# Nanobody side chains at the helical face of a DUF465 protein

The starting design was a 126-residue nanobody (VHH), modelled against a DUF465 domain-containing protein from Alphaproteobacteria. Its three binding loops, CDR1 to CDR3, lay across two target helices and the loop between them. The structures and binding effects described here may be plausible, but all were computed and none was measured.

Target sequence: MSKDETALVQELLVKNSEFRTLHEEHQSLKQQIGETGRTMDQFTVERLKKRKLQLKDQMAIILAASSKG

Starting nanobody: DVQLVESGGGLVQAGGSLRVSCAASGRTSSLFVMGWFRQAPGKEREFVAAIILSIDVAYYADSVKGRFTISRDSAKNTVYLQMNSLKPEDTAVYYCAAAKKLPNFNNVKPEDYAYWGQGTQVTVSS

Predicted starting complex, target first:
Amino acid sequence: MSKDETALVQELLVKNSEFRTLHEEHQSLKQQIGETGRTMDQFTVERLKKRKLQLKDQMAIILAASSKG
Amino acid sequence: DVQLVESGGGLVQAGGSLRVSCAASGRTSSLFVMGWFRQAPGKEREFVAAIILSIDVAYYADSVKGRFTISRDSAKNTVYLQMNSLKPEDTAVYYCAAAKKLPNFNNVKPEDYAYWGQGTQVTVSS
Repeated sequence: MSKDETALVQELLVKNSEFRTLHEEHQSLKQQIGETGRTMDQFTVERLKKRKLQLKDQMAIILAASSKG
Repeated sequence: DVQLVESGGGLVQAGGSLRVSCAASGRTSSLFVMGWFRQAPGKEREFVAAIILSIDVAYYADSVKGRFTISRDSAKNTVYLQMNSLKPEDTAVYYCAAAKKLPNFNNVKPEDYAYWGQGTQVTVSS
């Protein structure tokens, strides 16, 4: 992630509640998959990974819209 | 902090149905799982059902599979347990519980849940 993109992400975390909510859920999922994924069924792990990817994609849309602004 | 409040308990005849609810309030954004435990007099609390809030995936104890359904209303931070085909053995205080971390559903432990309600009595008569 570029330094310009990192700065924009930090600004969005402060100013954009939708982005902040997405980021918080994404970070939580990343942690829980890493800590607990080995003890969970494959279906649930894949559902969590899919949700994590969806959140990343939603954040990317907001980031791109903000950089064109 | 998070507060959990159960409602909907009562007396029902065997074979009947009952729905209990759990409303979460406070700093609920930290919750990853909500669920239900139950405790009959003189017994340890036992796992009943839980739901992973982000993906609506549910887990059930073997004793209730096919009879109980956990669900939630995402707009209201509320979890429901629909209990069908009730048996006298289902008589217990039903506790709502919530966790900030994903628990191990292969070996469910009450200590993995950080928040608890005060419970609602469900009594199933023969």

Positions are numbered sequentially along each chain, without an antibody numbering scheme. In CDR1, F32 rested against target S28, L29 and Q32. In CDR2, I55 and V57 met the helix bearing target R47, and Y59 hydrogen-bonded to target D41 and T44. In CDR3, K101 and L102 lay against target Q32, while N106 hydrogen-bonded to the backbone of target T39. This design was the initial running best, against which candidates were compared.

## CDR1 and CDR3 around target Q32

The first candidate swapped F to Y at position 32, adding a hydroxyl to the ring that touched target S28, L29 and Q32. Predicted binding was about the same, and the swap was not kept. The nanobody adopted a different pose, with Y32 lying against target E25 and hydrogen-bonding to it, apparently trading one set of contacts for another of similar value.

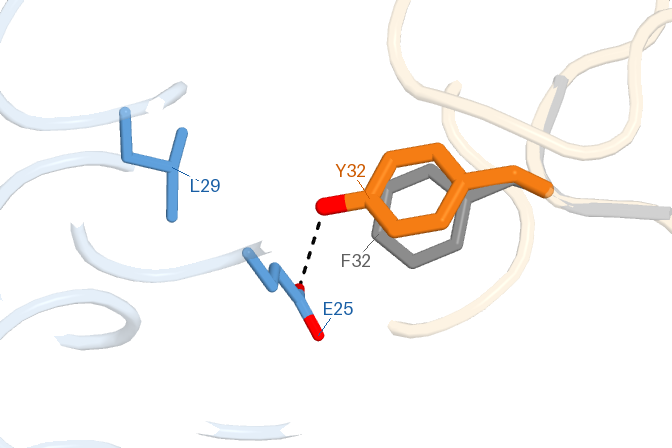
F to Y at position 32 near target E25 and L29, with the old binder laid onto the new pose, the old side chain gray, the new one orange and target residues blue. These views use one predicted model apiece and draw its polar contacts as dashes; the description keeps to bonds found in a majority of the models.

In CDR3, the swap of N to L at position 104 replaced a polar residue that only grazed target T39. The prediction hardly moved, so the starting design stayed. In a shifted pose, L104 lay against target Q31, Q32 and E35, and binder S54 hydrogen-bonded to target E25. Losses elsewhere, including the bond from Y59 to target D41, may have offset these additions.

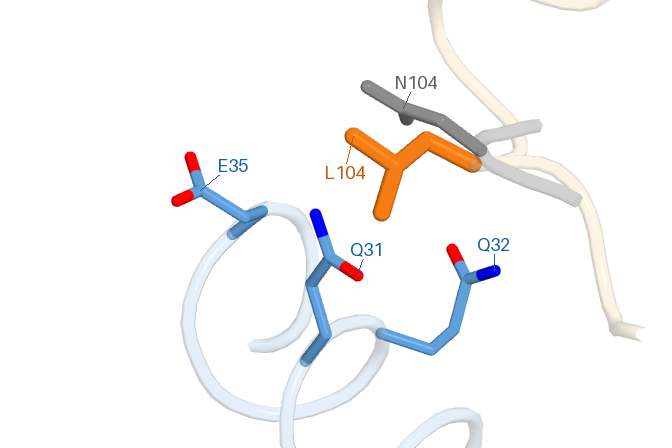
N to L at position 104 with target Q31, Q32 and E35, the old binder laid onto the new pose.

Another candidate combined K to Y at position 101 with L to F at position 102. Both old residues touched target Q32, and L102 also bonded to it through the backbone and reached target M40. The pair made no appreciable predicted difference and was set aside. Y101 still touched Q32, while F102 retained the backbone bond and the M40 contact, suggesting that the rings largely repeated the old residues' work.

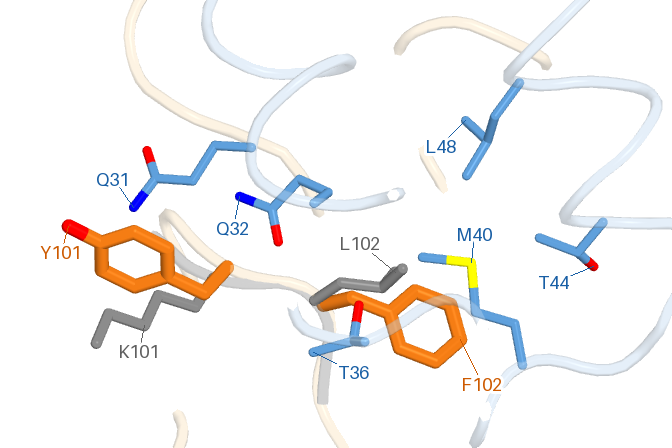
K to Y at position 101 and L to F at position 102, with target residues including Q32, T36 and M40.

The swap of L to K at position 102 put a charge on the side chain that lay against target Q32 and M40. A predicted loss followed, and it was dropped. No reliable pose emerged, but a charged amine would plausibly be a poor neighbour for the nonpolar methionine.

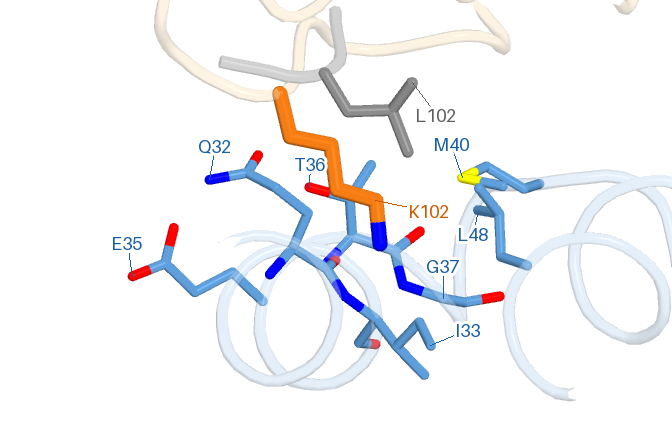
L to K at position 102 near target Q32, T36 and M40, with the variant laid onto the earlier design's pose.

Next came P to V at position 103, where the proline had no consistent contact with the target. This gave a predicted gain and became the running best. V103 merely brushed target M40, but binder F105 now settled against that residue. Removing proline's backbone constraint may have let CDR3 fit better.

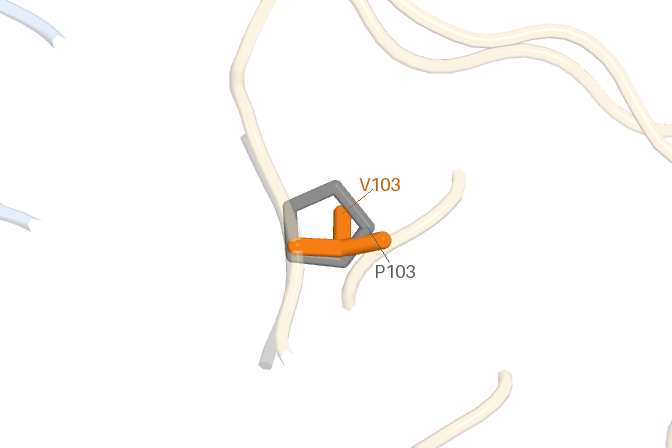
P to V at position 103, with no target residue close enough to be drawn.

## Target T44 and R47 and the neighbouring helix

The next candidate paired V to E at position 57 with L to A at position 102. V57 had only skimmed target T44 and R47, whereas L102 touched target Q32, T36 and M40 and made a backbone hydrogen bond to Q32. The predicted gain was large, and both swaps were carried forward.

E57 formed a salt bridge with R47 and hydrogen-bonded to T44, a natural match for a carboxylate. A102 lay against target E35 and T36, with its backbone bonded to E35. The backbones of binder S30 and K100 now bonded to target Q32, although Y59 lost its bond to target D41. Charge pairing and a closer CDR3 fit may both have contributed, but this candidate could not separate them.

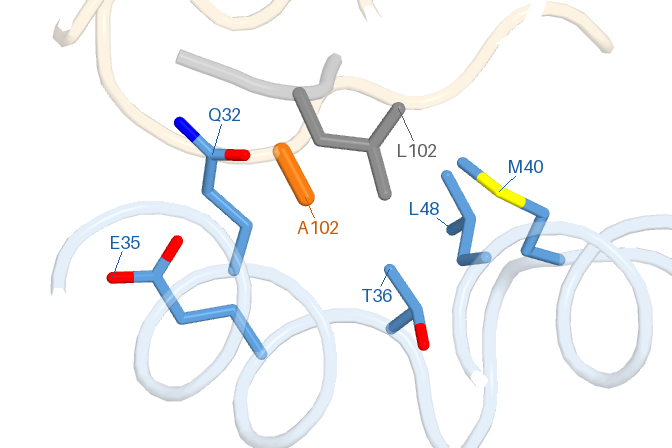
L to A at position 102, with target residues including Q32, E35 and T36.

Binder K101, now resting against target E35, was the subject of the swap K to L at position 101. The result was a predicted loss, and lysine stayed. L101 made only glancing contact with target Q31, and the backbone bond from A102 to E35 disappeared. Lysine's long, positively charged side chain may have helped hold the loop beside the acidic residue.

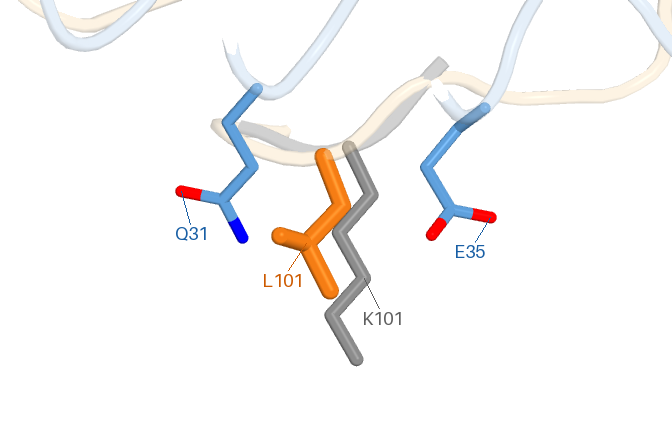
K to L at position 101, with target Q31 and E35.

Within CDR1, S to M at position 29 was combined with F to L at position 32. Binder S29 had hydrogen-bonded to target E24, and F32 had touched target Q32, M40 and L48. The candidate was discarded with a large predicted loss. It had no dependable pose, so the cost could have come from removing the hydroxyl, the aromatic ring or both.

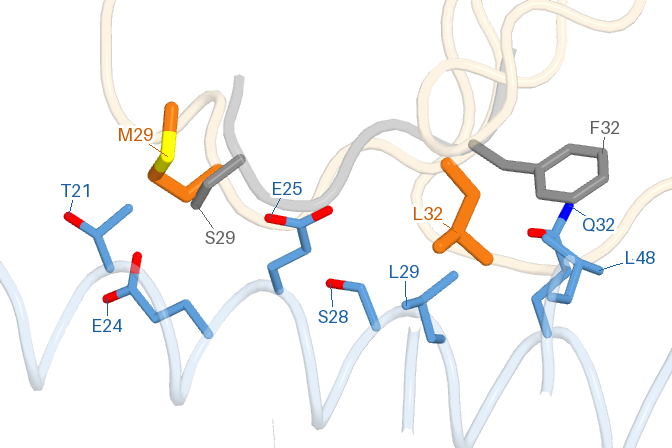
S to M at position 29 and F to L at position 32, with target residues including E24, Q32 and L48.

A further pair was I to Q at position 55 and K to Y at position 101. I55 lay against target R47 and L48, with a backbone hydrogen bond to R47, while K101 touched target E35. Together they produced a large predicted loss, and neither was kept. The complex could not be placed with confidence. Y101 had been tolerated earlier, but in a different setting, so the blame could not be assigned to Q55 alone.

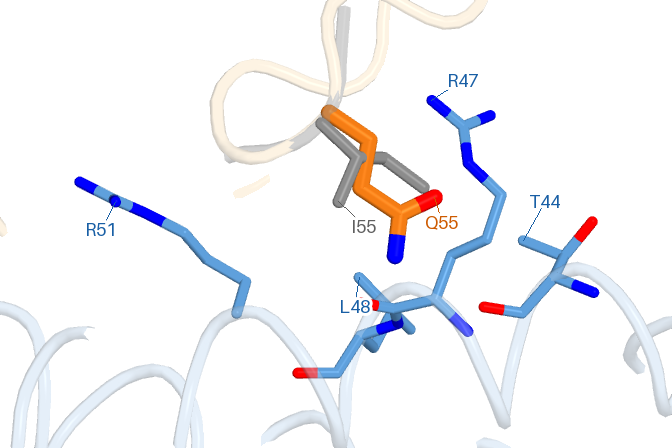
I to Q at position 55 near target T44, R47, L48 and R51, with the variant laid onto the earlier design's pose.

The swap of E to D at position 57 shortened, by one methylene group, the acid that engaged target T44 and R47. Despite the conserved charge, the predicted loss was large, and glutamate remained. No trustworthy pose was found, but the result suggested that reach mattered as well as charge.

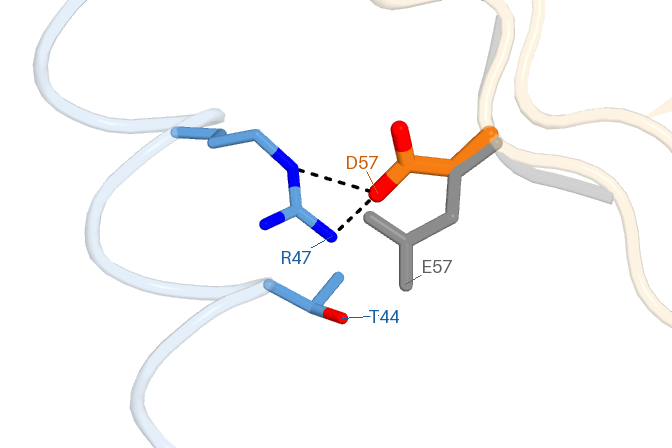
E to D at position 57, with target T44 and R47.

## CDR2 beside target L29 and L48

The swap of S to A at position 54 removed a hydroxyl from a residue in faint contact with target L29, L48 and R51. It brought a predicted gain and joined the running best. A54 nestled against L29, where a small nonpolar group probably suited the leucine better than a hydroxyl without a bonding partner.

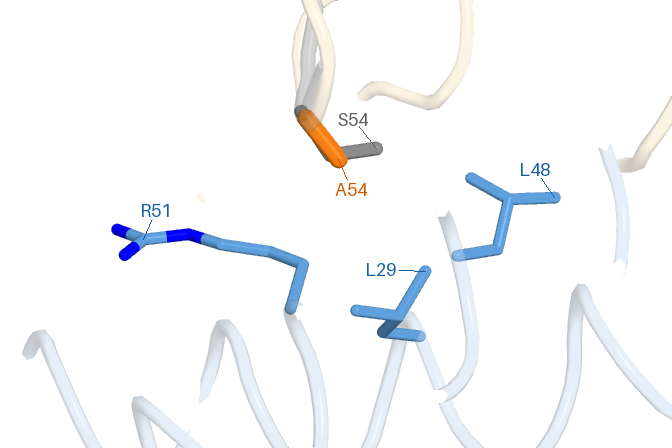
S to A at position 54, with target L29, L48 and R51.

Next door, I to S at position 55 replaced the branched side chain touching target R47 and L48 with a small polar one. A large predicted loss ruled it out, and the pose was left uncertain. Serine could in principle keep the backbone bond to R47, so the likelier cost was the nonpolar surface covering L48 and the arginine's hydrocarbon stem.

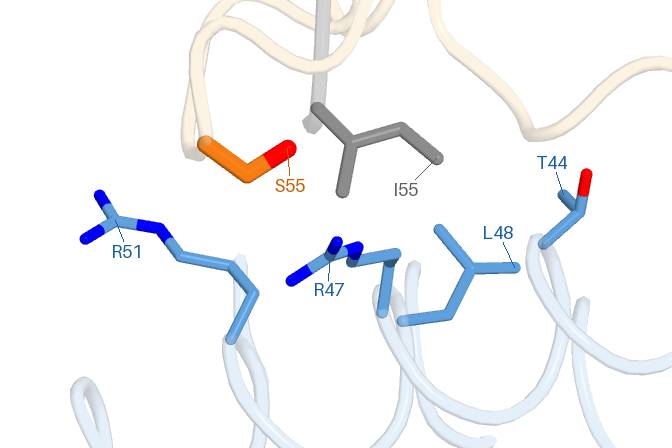
I to S at position 55, with target T44, R47, L48 and R51.

The swap of A to L at position 54 enlarged the group resting against target L29. This candidate showed a large predicted loss and was not retained. L54 touched target E25 and L29 and made a backbone bond to target R51. However, the salt bridge from binder R27 to target E24 vanished, as did the backbone bonds from S30 to target Q32 and from A102 to target E35. The extra bulk may have pushed the other loops out of register.

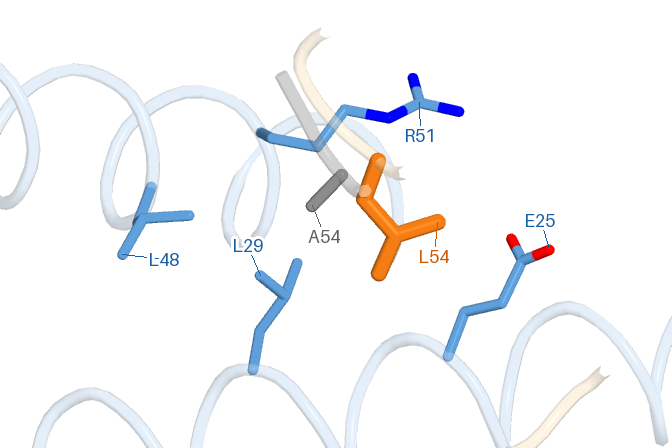
A to L at position 54, with target E25, L29, L48 and R51.

Another candidate joined S to M at position 29 with E to D at position 57. Binder S29 had bonded to target E24, and E57 to target T44 and R47. The outcome was a large predicted loss, leaving the running best unchanged. M29 touched target T21 instead of E24, and binder R27 lost its salt bridge to E24. D57 kept the bridge to R47 but no longer reached T44. Since aspartate had already been costly alone, methionine's share remained unclear.

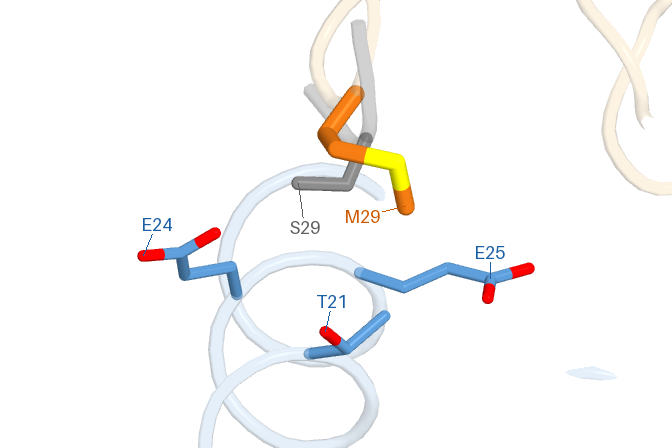
S to M at position 29, with target T21, E24 and E25.

## CDR3 beside target E35, T36 and M40

The swap of A to L at position 102 restored the starting residue where alanine touched target E35 and T36 and bonded to E35 through its backbone. The reversal incurred a large predicted loss, so alanine stayed. The pose shifted, with L102 touching target T36 and M40 and its backbone bond returning to target Q32. Binder S30 and K100 lost their bonds to Q32, and R27 its bridge to target E24. This isolated alanine's value in the running best, where its small size probably permitted that network.

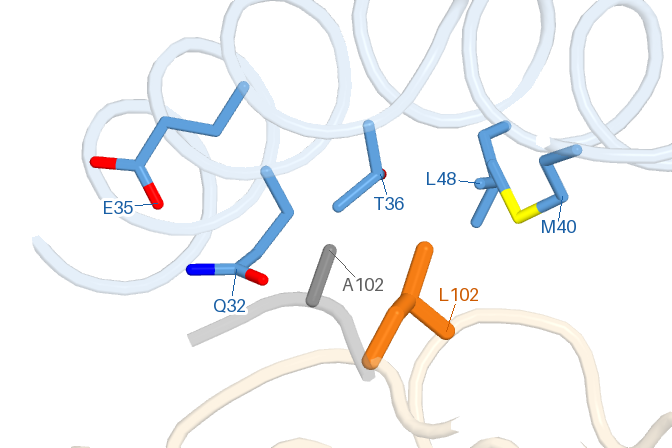
A to L at position 102, with target residues including Q32, E35, T36 and M40.

The next pair was I to Y at position 55 and V to P at position 103. I55 lay against target R47 and L48, and V103 lightly touched target M40. The predicted loss was large, no pose could be trusted, and both swaps were dropped. The ring may have fitted poorly at position 55, but restoring proline also undid an earlier predicted gain.

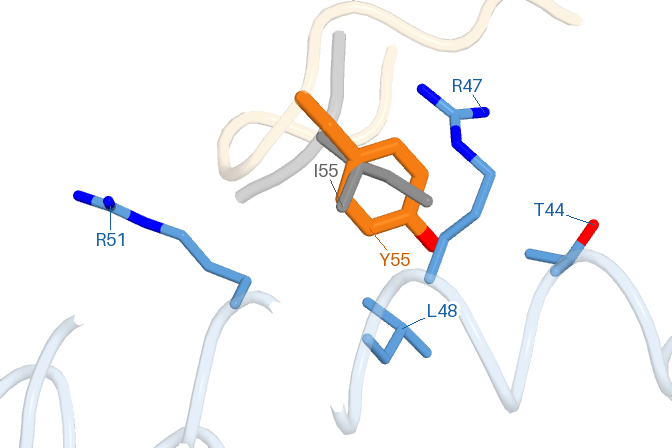
I to Y at position 55 near target T44, R47, L48 and R51, with the variant laid onto the earlier design's pose.

The swap of V to Y at position 103 placed a large ring where valine had brushed target M40. It led to a large predicted loss and was not adopted. Y103 lay against target T36, and binder K101 gained a salt bridge to target E35. Yet the backbone bond of A102 moved from E35 to target Q32, and S30 and K100 lost their bonds to Q32. The ring apparently disrupted the same network as leucine at position 102.

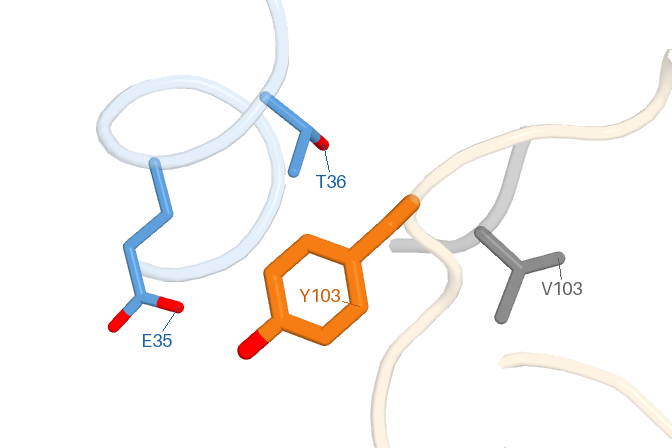
V to Y at position 103, with target E35 and T36.

## The interface as a whole

The best design overall carried S to A at position 54, V to E at position 57, L to A at position 102 and P to V at position 103. It showed a large predicted gain over the start, and its interface was modelled with moderate confidence.

Final nanobody: DVQLVESGGGLVQAGGSLRVSCAASGRTSSLFVMGWFRQAPGKEREFVAAIILAIDEAYYADSVKGRFTISRDSAKNTVYLQMNSLKPEDTAVYYCAAAKKAVNFNNVKPEDYAYWGQGTQVTVSS

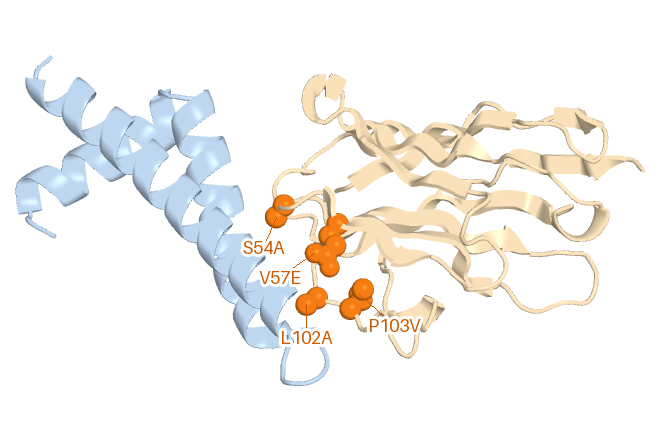
The final complex, with the target pale blue, the binder pale orange and side chains that differ from the start as orange spheres.

In CDR2, the predictions favored a small nonpolar residue at position 54 against target L29, isoleucine at 55 against target R47 and L48, and glutamate at 57, long enough to engage both target T44 and R47. In CDR3, they favored lysine at 101 and alanine at 102 beside target E35, followed by valine at 103, with F105 against target M40 and N106 bonded to the backbone of target T39. In CDR1, R27 and S29 supplied charged and polar partners for target E24, and F32 touched target Q32, though none was shown to be essential alone.

The predictions argued against bulk at positions 54, 102 and 103 in the final arrangement, serine at 55, a shorter acid at 57 and leucine at 101. They favored preserving the backbone bonds from binder S30 and K100 to target Q32 and from A102 to target E35, since new contacts gained at their expense repeatedly came with large predicted losses.